Editing a two-helix minibinder against a Pseudomonas HDOD protein

The starting design is a 63-residue minibinder that lays two helices against a mostly helical patch on an HDOD domain-containing protein from Pseudomonas.

Target sequence: MSLDDPKLSPLTFRAWSGYNNAGIAAVAIGSVLRHTRSLSLAKALLIMPIVMHSEMTKFLASERTRSREVASLLAIRPDFVANFDRRFHSSLAHSVNAIQLLHQLGYLNFDTVLTETTPFVVSKEFGKRAALIAKASSEIAHLLQTSEDDLYLNLRVEL

Starting design: SRKEKLKKLKRQLKILIKIAKTLIELIEESAEEGDEENYKNFKKYLEKIIKEAEEKVEEIAKL

In silico complex, binder last:
């Protein structure tokens, strides 16, 4: 069965994301899903708080950044998570709306976990912030390989 | 070990509770604003979180 619904295009994304954090969250979640076959909801909800921090995003996008476990990264840069819990709380609506949008547009299914159905591809026409997020997405996916309980502990989400 | 598995399950349950609490706040805000679409979406996600939490409780009960 083919999808006849509009797909998120570079022009539509640029206009939409300039005023809508859910669009930014959709780029981030869709890009990370390209690098992991499936993703739990609890892990997916950590992506937007990560990309909200511009210095963290730039660090993770750097060609000189080594793949690291989350604990090792934060031993070097504890500033990245100083206000992570606040970012988590403020971003949760955007993340849920982004997952719903990606599902409605046919980019993922969400039964028990999020799984990629159609690759969400970010090109340079989406804008500089989207390109930076896409560049960081492989390393974000690597960080998310750590268990949920270690991730929430190390990212300092208050439980 | 059983002890380590219990510790992980307890933390996972706390994570689900954190998400649920935030979703409940969003549901309340959506109801106050009359935002029926967001209200239904946040309730759907809360239901998924509650189902996951029930599964963790069952796993704990079996240890």
């Amino acid at each position: 069965m083919s999808l006849d619904d509009p797909k998120l295009s570079p022009l539509t994304f640029r206009a939409w994301s300039g005023y809508n954090n859910a669009g930014i969250a959709a780029v981030a979640i869709g890009s990370v899903l390209r690098h992991t076959r499936s993703l739990s909801l609890a892990k997916a909800l950590l992506i937007m708080p990560i990309v909200m921090h511009s210095e963290m995003t730039k660090f993770l996008a750097s060609e000189r950044t080594r793949s690291r476990e989350v604990a090792s990264l934060l031993a070097i840069r504890p500033d990245f998570v100083a206000n992570f819990d606040r970012r988590f709380h403020s971003s949760l609506a955007h993340s849920v709306n982004a997952i719903q949008l990606l599902h409605q547009l046919g980019y993922l299914n969400f039964d028990t976990v999020l799984t990629e159905t159609t690759p969400f591809v970010v090109s340079k026409e989406f804008g500089k912030r989207a390109a930076l997020i896409a560049k960081a997405s492989s390393e974000i996916a690597h960080l998310l390989q750590t268990s949920e309980d270690d991730l929430y502990l190390n990212l300092r989400v208050e439980l | 070990s059983r002890k380590e598995k219990l510790k992980k399950l307890k933390r996972q349950l706390k994570i689900l509770i954190k998400i649920a609490k935030t979703l409940i706040e969003l549901i309340e805000e959506s109801a106050e604003e009359g935002d029926e679409e967001n209200y239904k979406n946040f309730k759907k996600y809360l239901e998924k979180i509650i189902k996951e939490a029930e599964e963790k409780v069952e796993e704990i009960a079996k240890l």

The binder's first helix runs from the target's D149 and Y152 across to H89, L92 and A93. Its second helix rests on the target's hydrophobic L41, V96, I99 and F110, and reaches the polar Q100.

Nothing here is measured: the structures are predictions, and each edit's effect is inferred from how a model rates the interface. Every round makes one edit to the parent sequence, meaning the best design so far, and is compared with it.

Round 1 tries I15R in the first helix, where isoleucine touches the target's E148, Y152 and L159. The modelled interaction gets weaker. Arginine forms salt bridges with E148 and D149 but leaves L159, and the binder's K18 loses its salt bridge to the target's D85. The new charge pairs apparently do not repay what is lost.

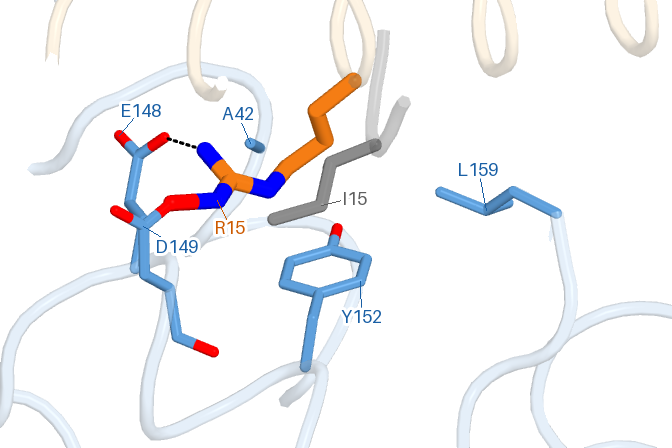
I15R, with the old side chain in gray, the new one in orange, and target residues A42, E148, D149, Y152 and L159 in blue. Only one of the repeated predictions is pictured each time, with dashes for its possible hydrogen bonds; the text goes by what most predictions agree on, which may be fewer bonds.

Round 2, E25H, replaces a first-helix glutamate that hydrogen bonds to the target's H89. The variant is less likely to bind, by the model. Histidine finds no lasting partner on the target, so the missing bond is the probable cost.

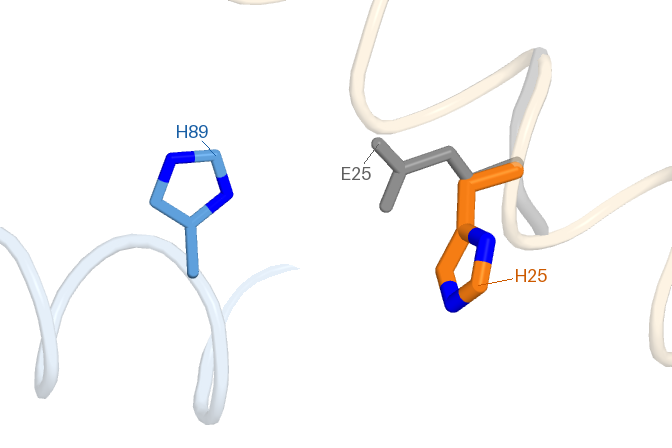
E25H beside the target's H89.

Round 3 moves to the second helix with I49Y, at an isoleucine lying against the target's L41. This is predicted to be very harmful. The model can no longer place the binder reliably, perhaps because a tyrosine ring is too bulky for the space.

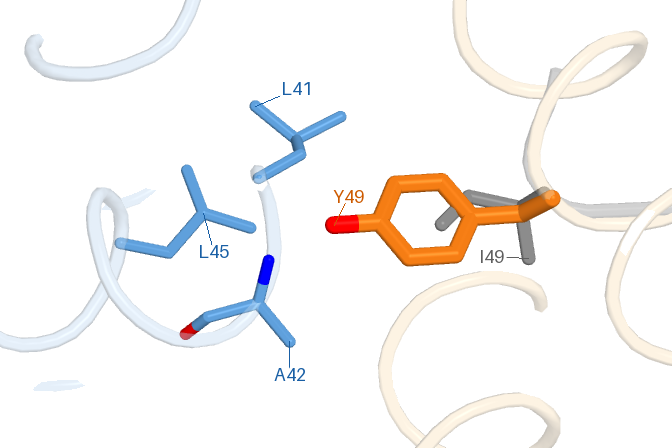
I49Y with the target's L41, A42 and L45.

Round 4 tries E25L, exchanging the glutamate bonded to the target's H89 for a hydrophobic side chain. The modelled interaction weakens. Leucine makes no consistent contact and cannot supply that hydrogen bond, and the binder's K14 also comes away from the target's L159.

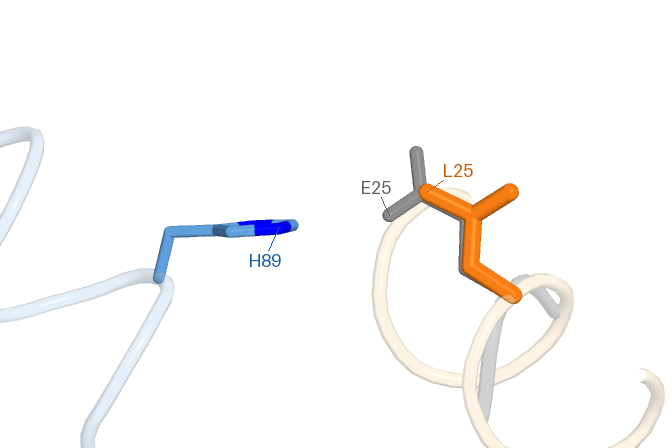
E25L near the target's H89.

Round 5, E25M, offers H89 a flexible methionine in place of the same glutamate. It is predicted to be harmful. Methionine does not engage the target either, and the three replacements together suggest that glutamate's carboxylate is what counts here.

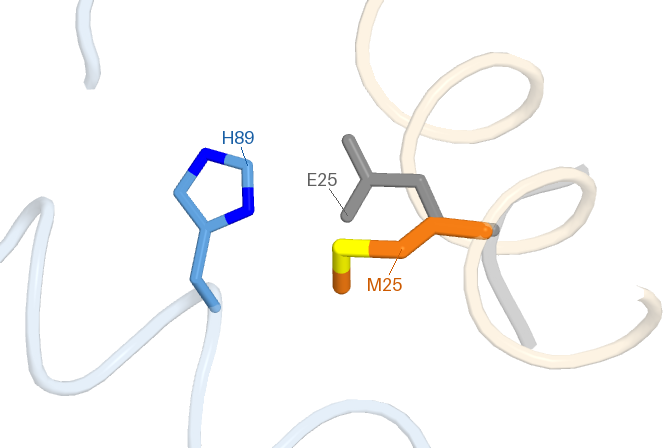
E25M and the target's H89.

Round 6 makes K44R in the second helix, where lysine hydrogen bonds to the target's Q100. Predicted binding is about unchanged. Arginine makes the same bond, so the two seem interchangeable, and the starting design is still the parent sequence.

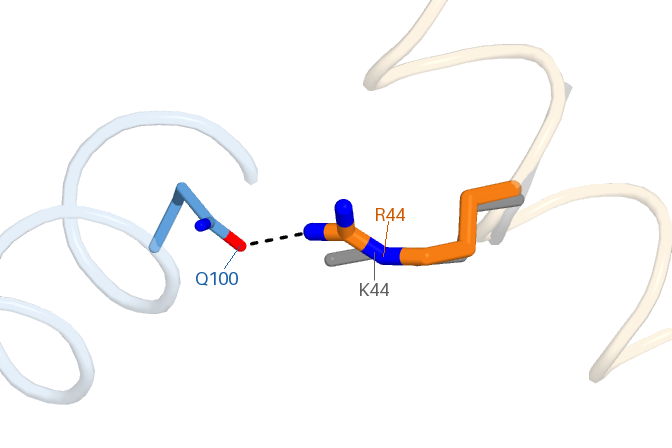
K44R beside the target's Q100.

Round 7 applies that swap one turn along, as K48R, to a lysine leaning on the target's F110. The modelled interaction gets stronger, and the edit joins the parent sequence. Arginine stays against F110 and adds hydrogen bonds to the backbone of F110 and D111. Its broad guanidinium group, rich in donors, probably anchors this part of the helix.

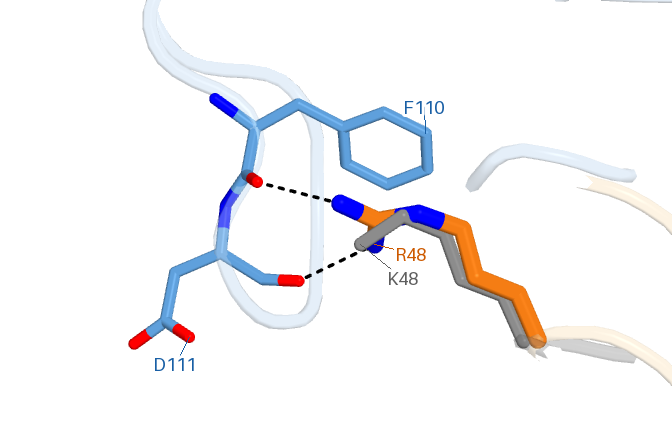
K48R with the target's F110 and D111.

Round 8 tries Y45E, at a second-helix tyrosine seated among the target's L41, V96 and F110. By the model, binding becomes far less likely. The binder shifts, and glutamate only grazes the target's Q100, H103 and F110. A short, charged side chain is presumably a poor substitute for a ring in this hydrophobic site.

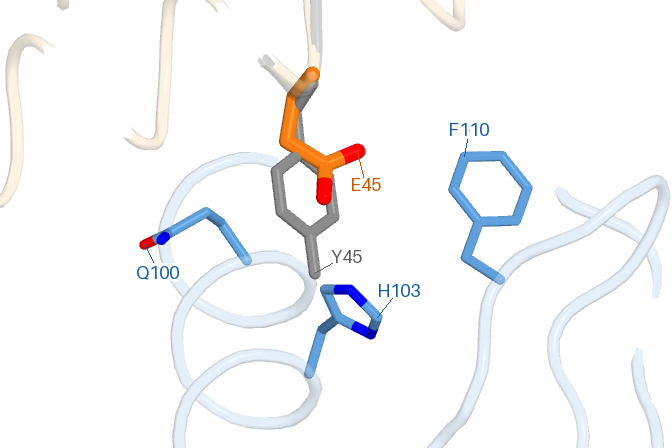
Y45E with the target's Q100, H103 and F110, the old binder overlaid on the new pose.

Round 9, T22V, alters a first-helix threonine that touches the target's H89 and L92. The edit is predicted to be helpful and is carried forward. Valine meets the same two residues. It has nearly the same shape, with a methyl in place of the hydroxyl, which likely makes it easier to bury.

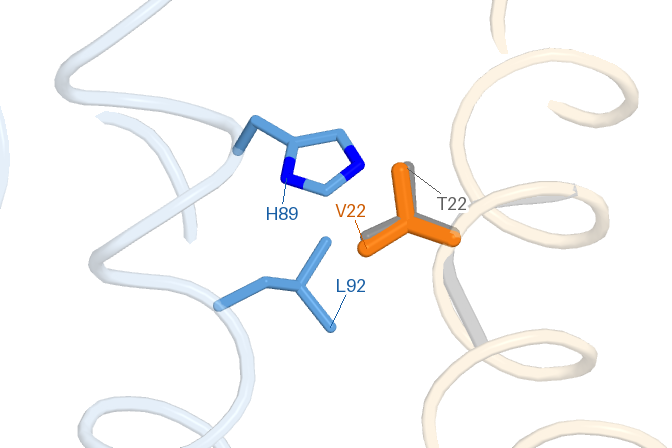
T22V with the target's H89 and L92.

Round 10 makes L26K, a turn further on, where leucine lies against the target's L92 and A93. The variant is more likely to bind, by the model, and becomes the parent sequence. Lysine keeps only L92, while contacts rearrange along the helix. The binder's R11 gains a salt bridge to the target's D149, its I15 trades E148 and L159 for D149, and its I19 reaches Y152. The local contacts do not explain the gain, though this resettling might.

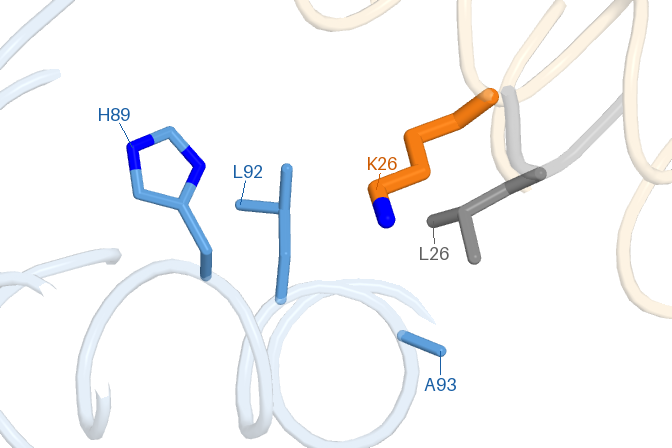
L26K with the target's H89, L92 and A93.

Round 11 tries V22H, at a valine that now touches the target's H89 and L159. The modelled interaction is much weaker, and no dependable pose emerges. Since valine beats threonine and histidine fares so poorly, the position seems to prefer something small and nonpolar.

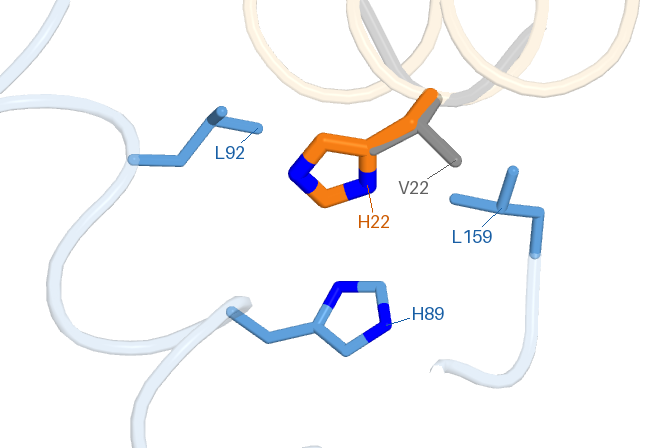
V22H laid onto the earlier pose, with the target's H89, L92 and L159.

Round 12, Y45F, removes a hydroxyl that bonds to the backbone of the target's L41, from a ring that touches L41, L45, V96, I99 and F110. The edit is predicted to be harmless, but brings no clear gain and is not kept. Phenylalanine retains all of that packing, suggesting that the ring matters more than the hydrogen bond.

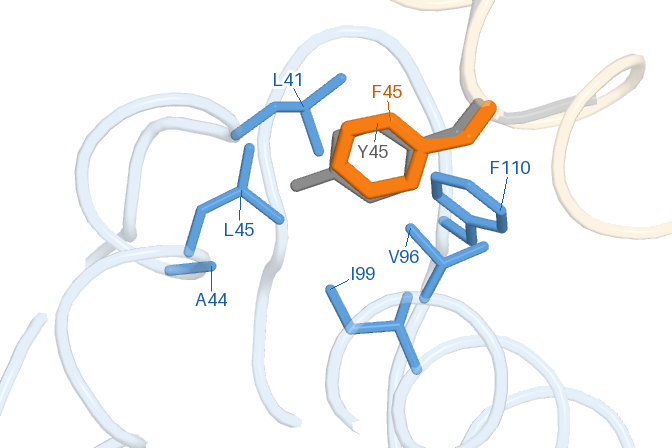
Y45F among the target's L41, A44, L45, V96, I99 and F110.

Round 13 makes R11Y in the first helix, replacing the arginine paired with the target's D149. Predicted binding falls sharply. The model settles on no clear placement, plausibly because tyrosine cannot offer a positive charge to this acidic stretch of the target.

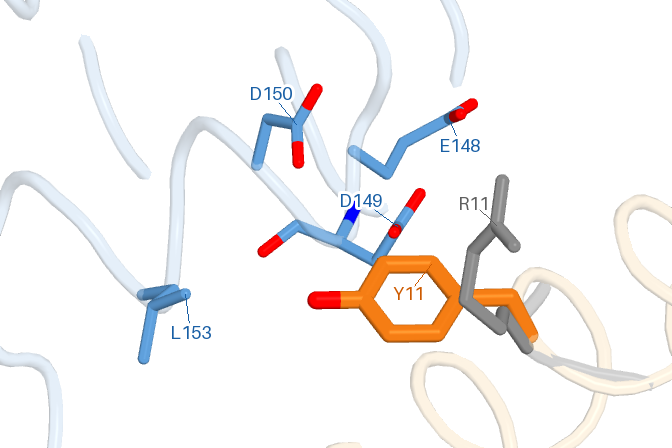
R11Y laid onto the earlier pose, with the target's E148, D149, D150 and L153.

Round 14, I27V, trims a first-helix isoleucine that has no regular contact with the target. The modelled interaction gets far weaker. Valine has none either, yet the binder moves, and its I19 leaves the target's A42 and Y152. Direct contacts give no explanation, although isoleucine may help hold the binder's own helices together.

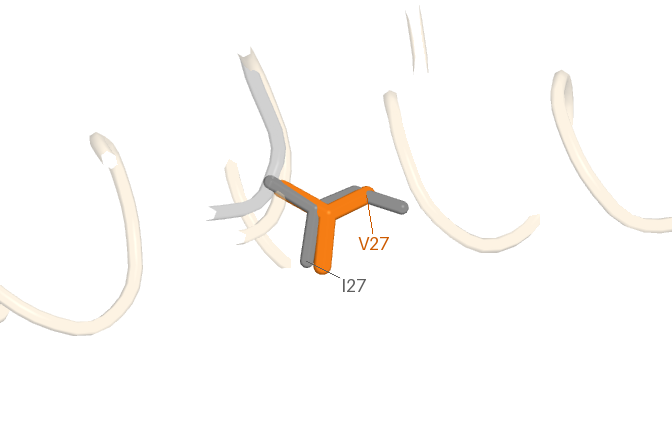
I27V, with the old binder overlaid on the new pose.

Round 15 reverses the charge next door with E28K, at a glutamate that also lacks a target partner. This is predicted to be very harmful. Lysine stays out of the interface, but the pose changes and I19 loses the same contacts. The cause is unclear, with a disturbed charge balance within the binder one possibility.

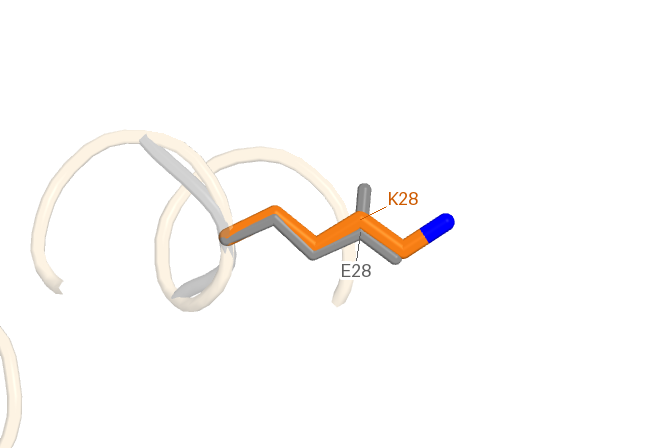
E28K, with the old binder overlaid on the new pose.

Round 16 tries F42I in the second helix, where phenylalanine covers the target's L92, A93 and V96. The variant is much less likely to bind, by the model. The binder is displaced, and isoleucine merely brushes the target's Q100. Being hydrophobic seems insufficient here without the reach and flat face of the ring.

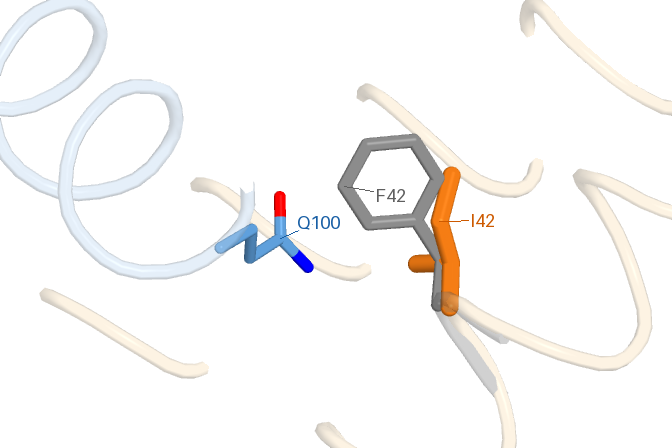
F42I with the target's Q100, the old binder overlaid on the new pose.

Round 17, N38L, replaces a second-helix asparagine that hydrogen bonds to the target's N97. The modelled interaction weakens greatly, leaving the binder's position uncertain. Leucine is similar in size but has no amide, which points to the polar pairing as important.

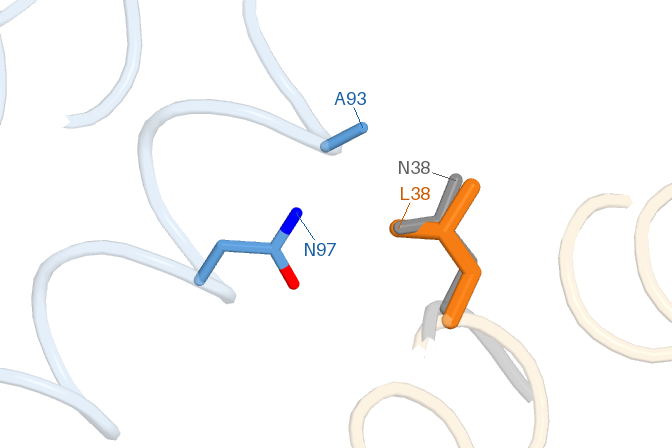
N38L laid onto the earlier pose, with the target's A93 and N97.

Round 18 tries Y45E on the current parent sequence, where tyrosine bonds to the target's L41 backbone and sits among L41, L45, V96, I99 and F110. As in round 8, it is predicted to be very harmful. This time no reliable pose appears, consistent with a hydrophobic site that resists a buried charge.

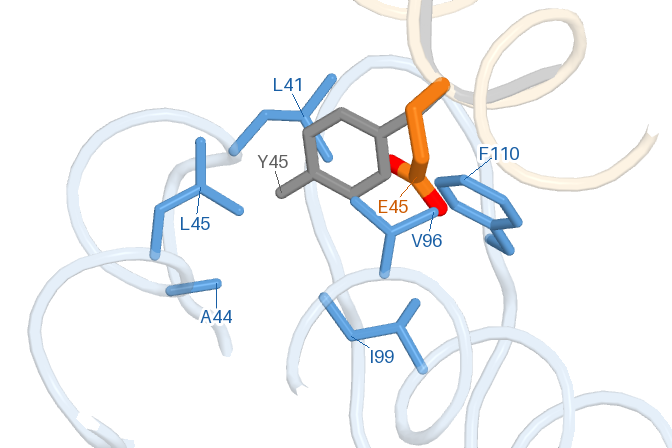
Y45E laid onto the earlier pose, with the target's L41, A44, L45, V96, I99 and F110.

Round 19 makes E55K, late in the second helix, where glutamate touches the target's T112. The modelled interaction stays about level, and the edit is not adopted. Lysine keeps the contact and adds a hydrogen bond to T112, which may be worth little at the rim, where water competes.

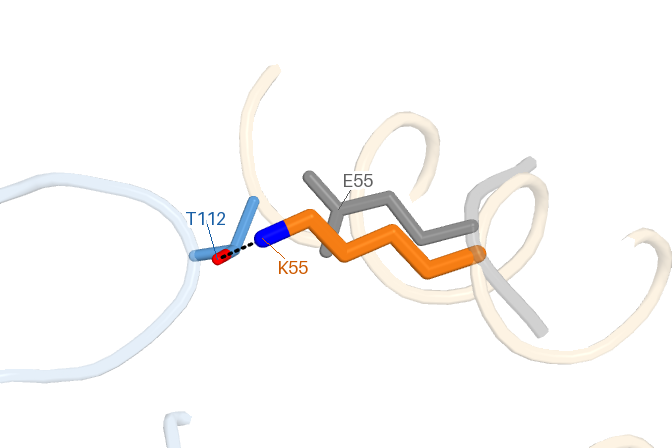
E55K beside the target's T112.

The best design overall carries T22V/L26K/K48R and is far more likely to bind than the starting design, by the model, with a confidently predicted interface.

Final design: SRKEKLKKLKRQLKILIKIAKVLIEKIEESAEEGDEENYKNFKKYLERIIKEAEEKVEEIAKL

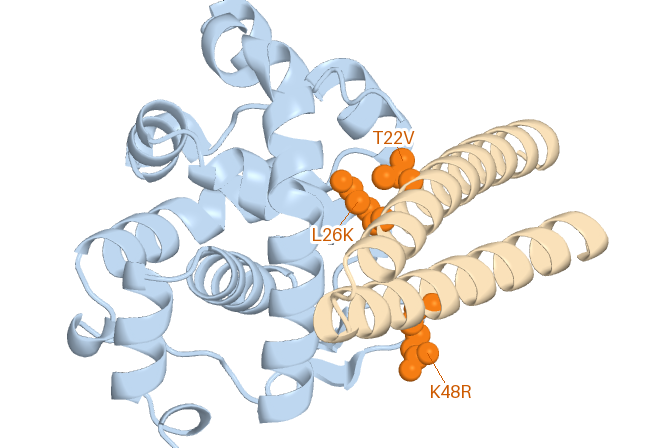
The whole final complex, with the target in pale blue, the binder in pale orange and the T22V/L26K/K48R side chains as orange spheres.

For this target, the predictions favor a hydrophobic center built on two aromatic binder residues. F42 covers the target's L92, A93 and V96, while tyrosine or phenylalanine at 45 fills the site lined by L41, L45, V96, I99 and F110. Compact nonpolar side chains do well around them, as with the binder's I15, V22 and I49.

The favored polar residues mostly have specific partners: binder R11 with target D149, N38 with N97, R48 with the backbone of F110 and, at least in the starting design, E25 with H89. Lysine is preferred to leucine at binder position 26 for less obvious reasons, while 44 tolerates arginine and 55 tolerates lysine.

The predictions argue against bulky rings at binder positions 22 and 49, arginine at 15, glutamate at 45, losing the ring at 42, and stripping the polar groups from 11, 25 or 38. They also favor keeping I27 and E28, since edits there can move the whole binder without touching the target.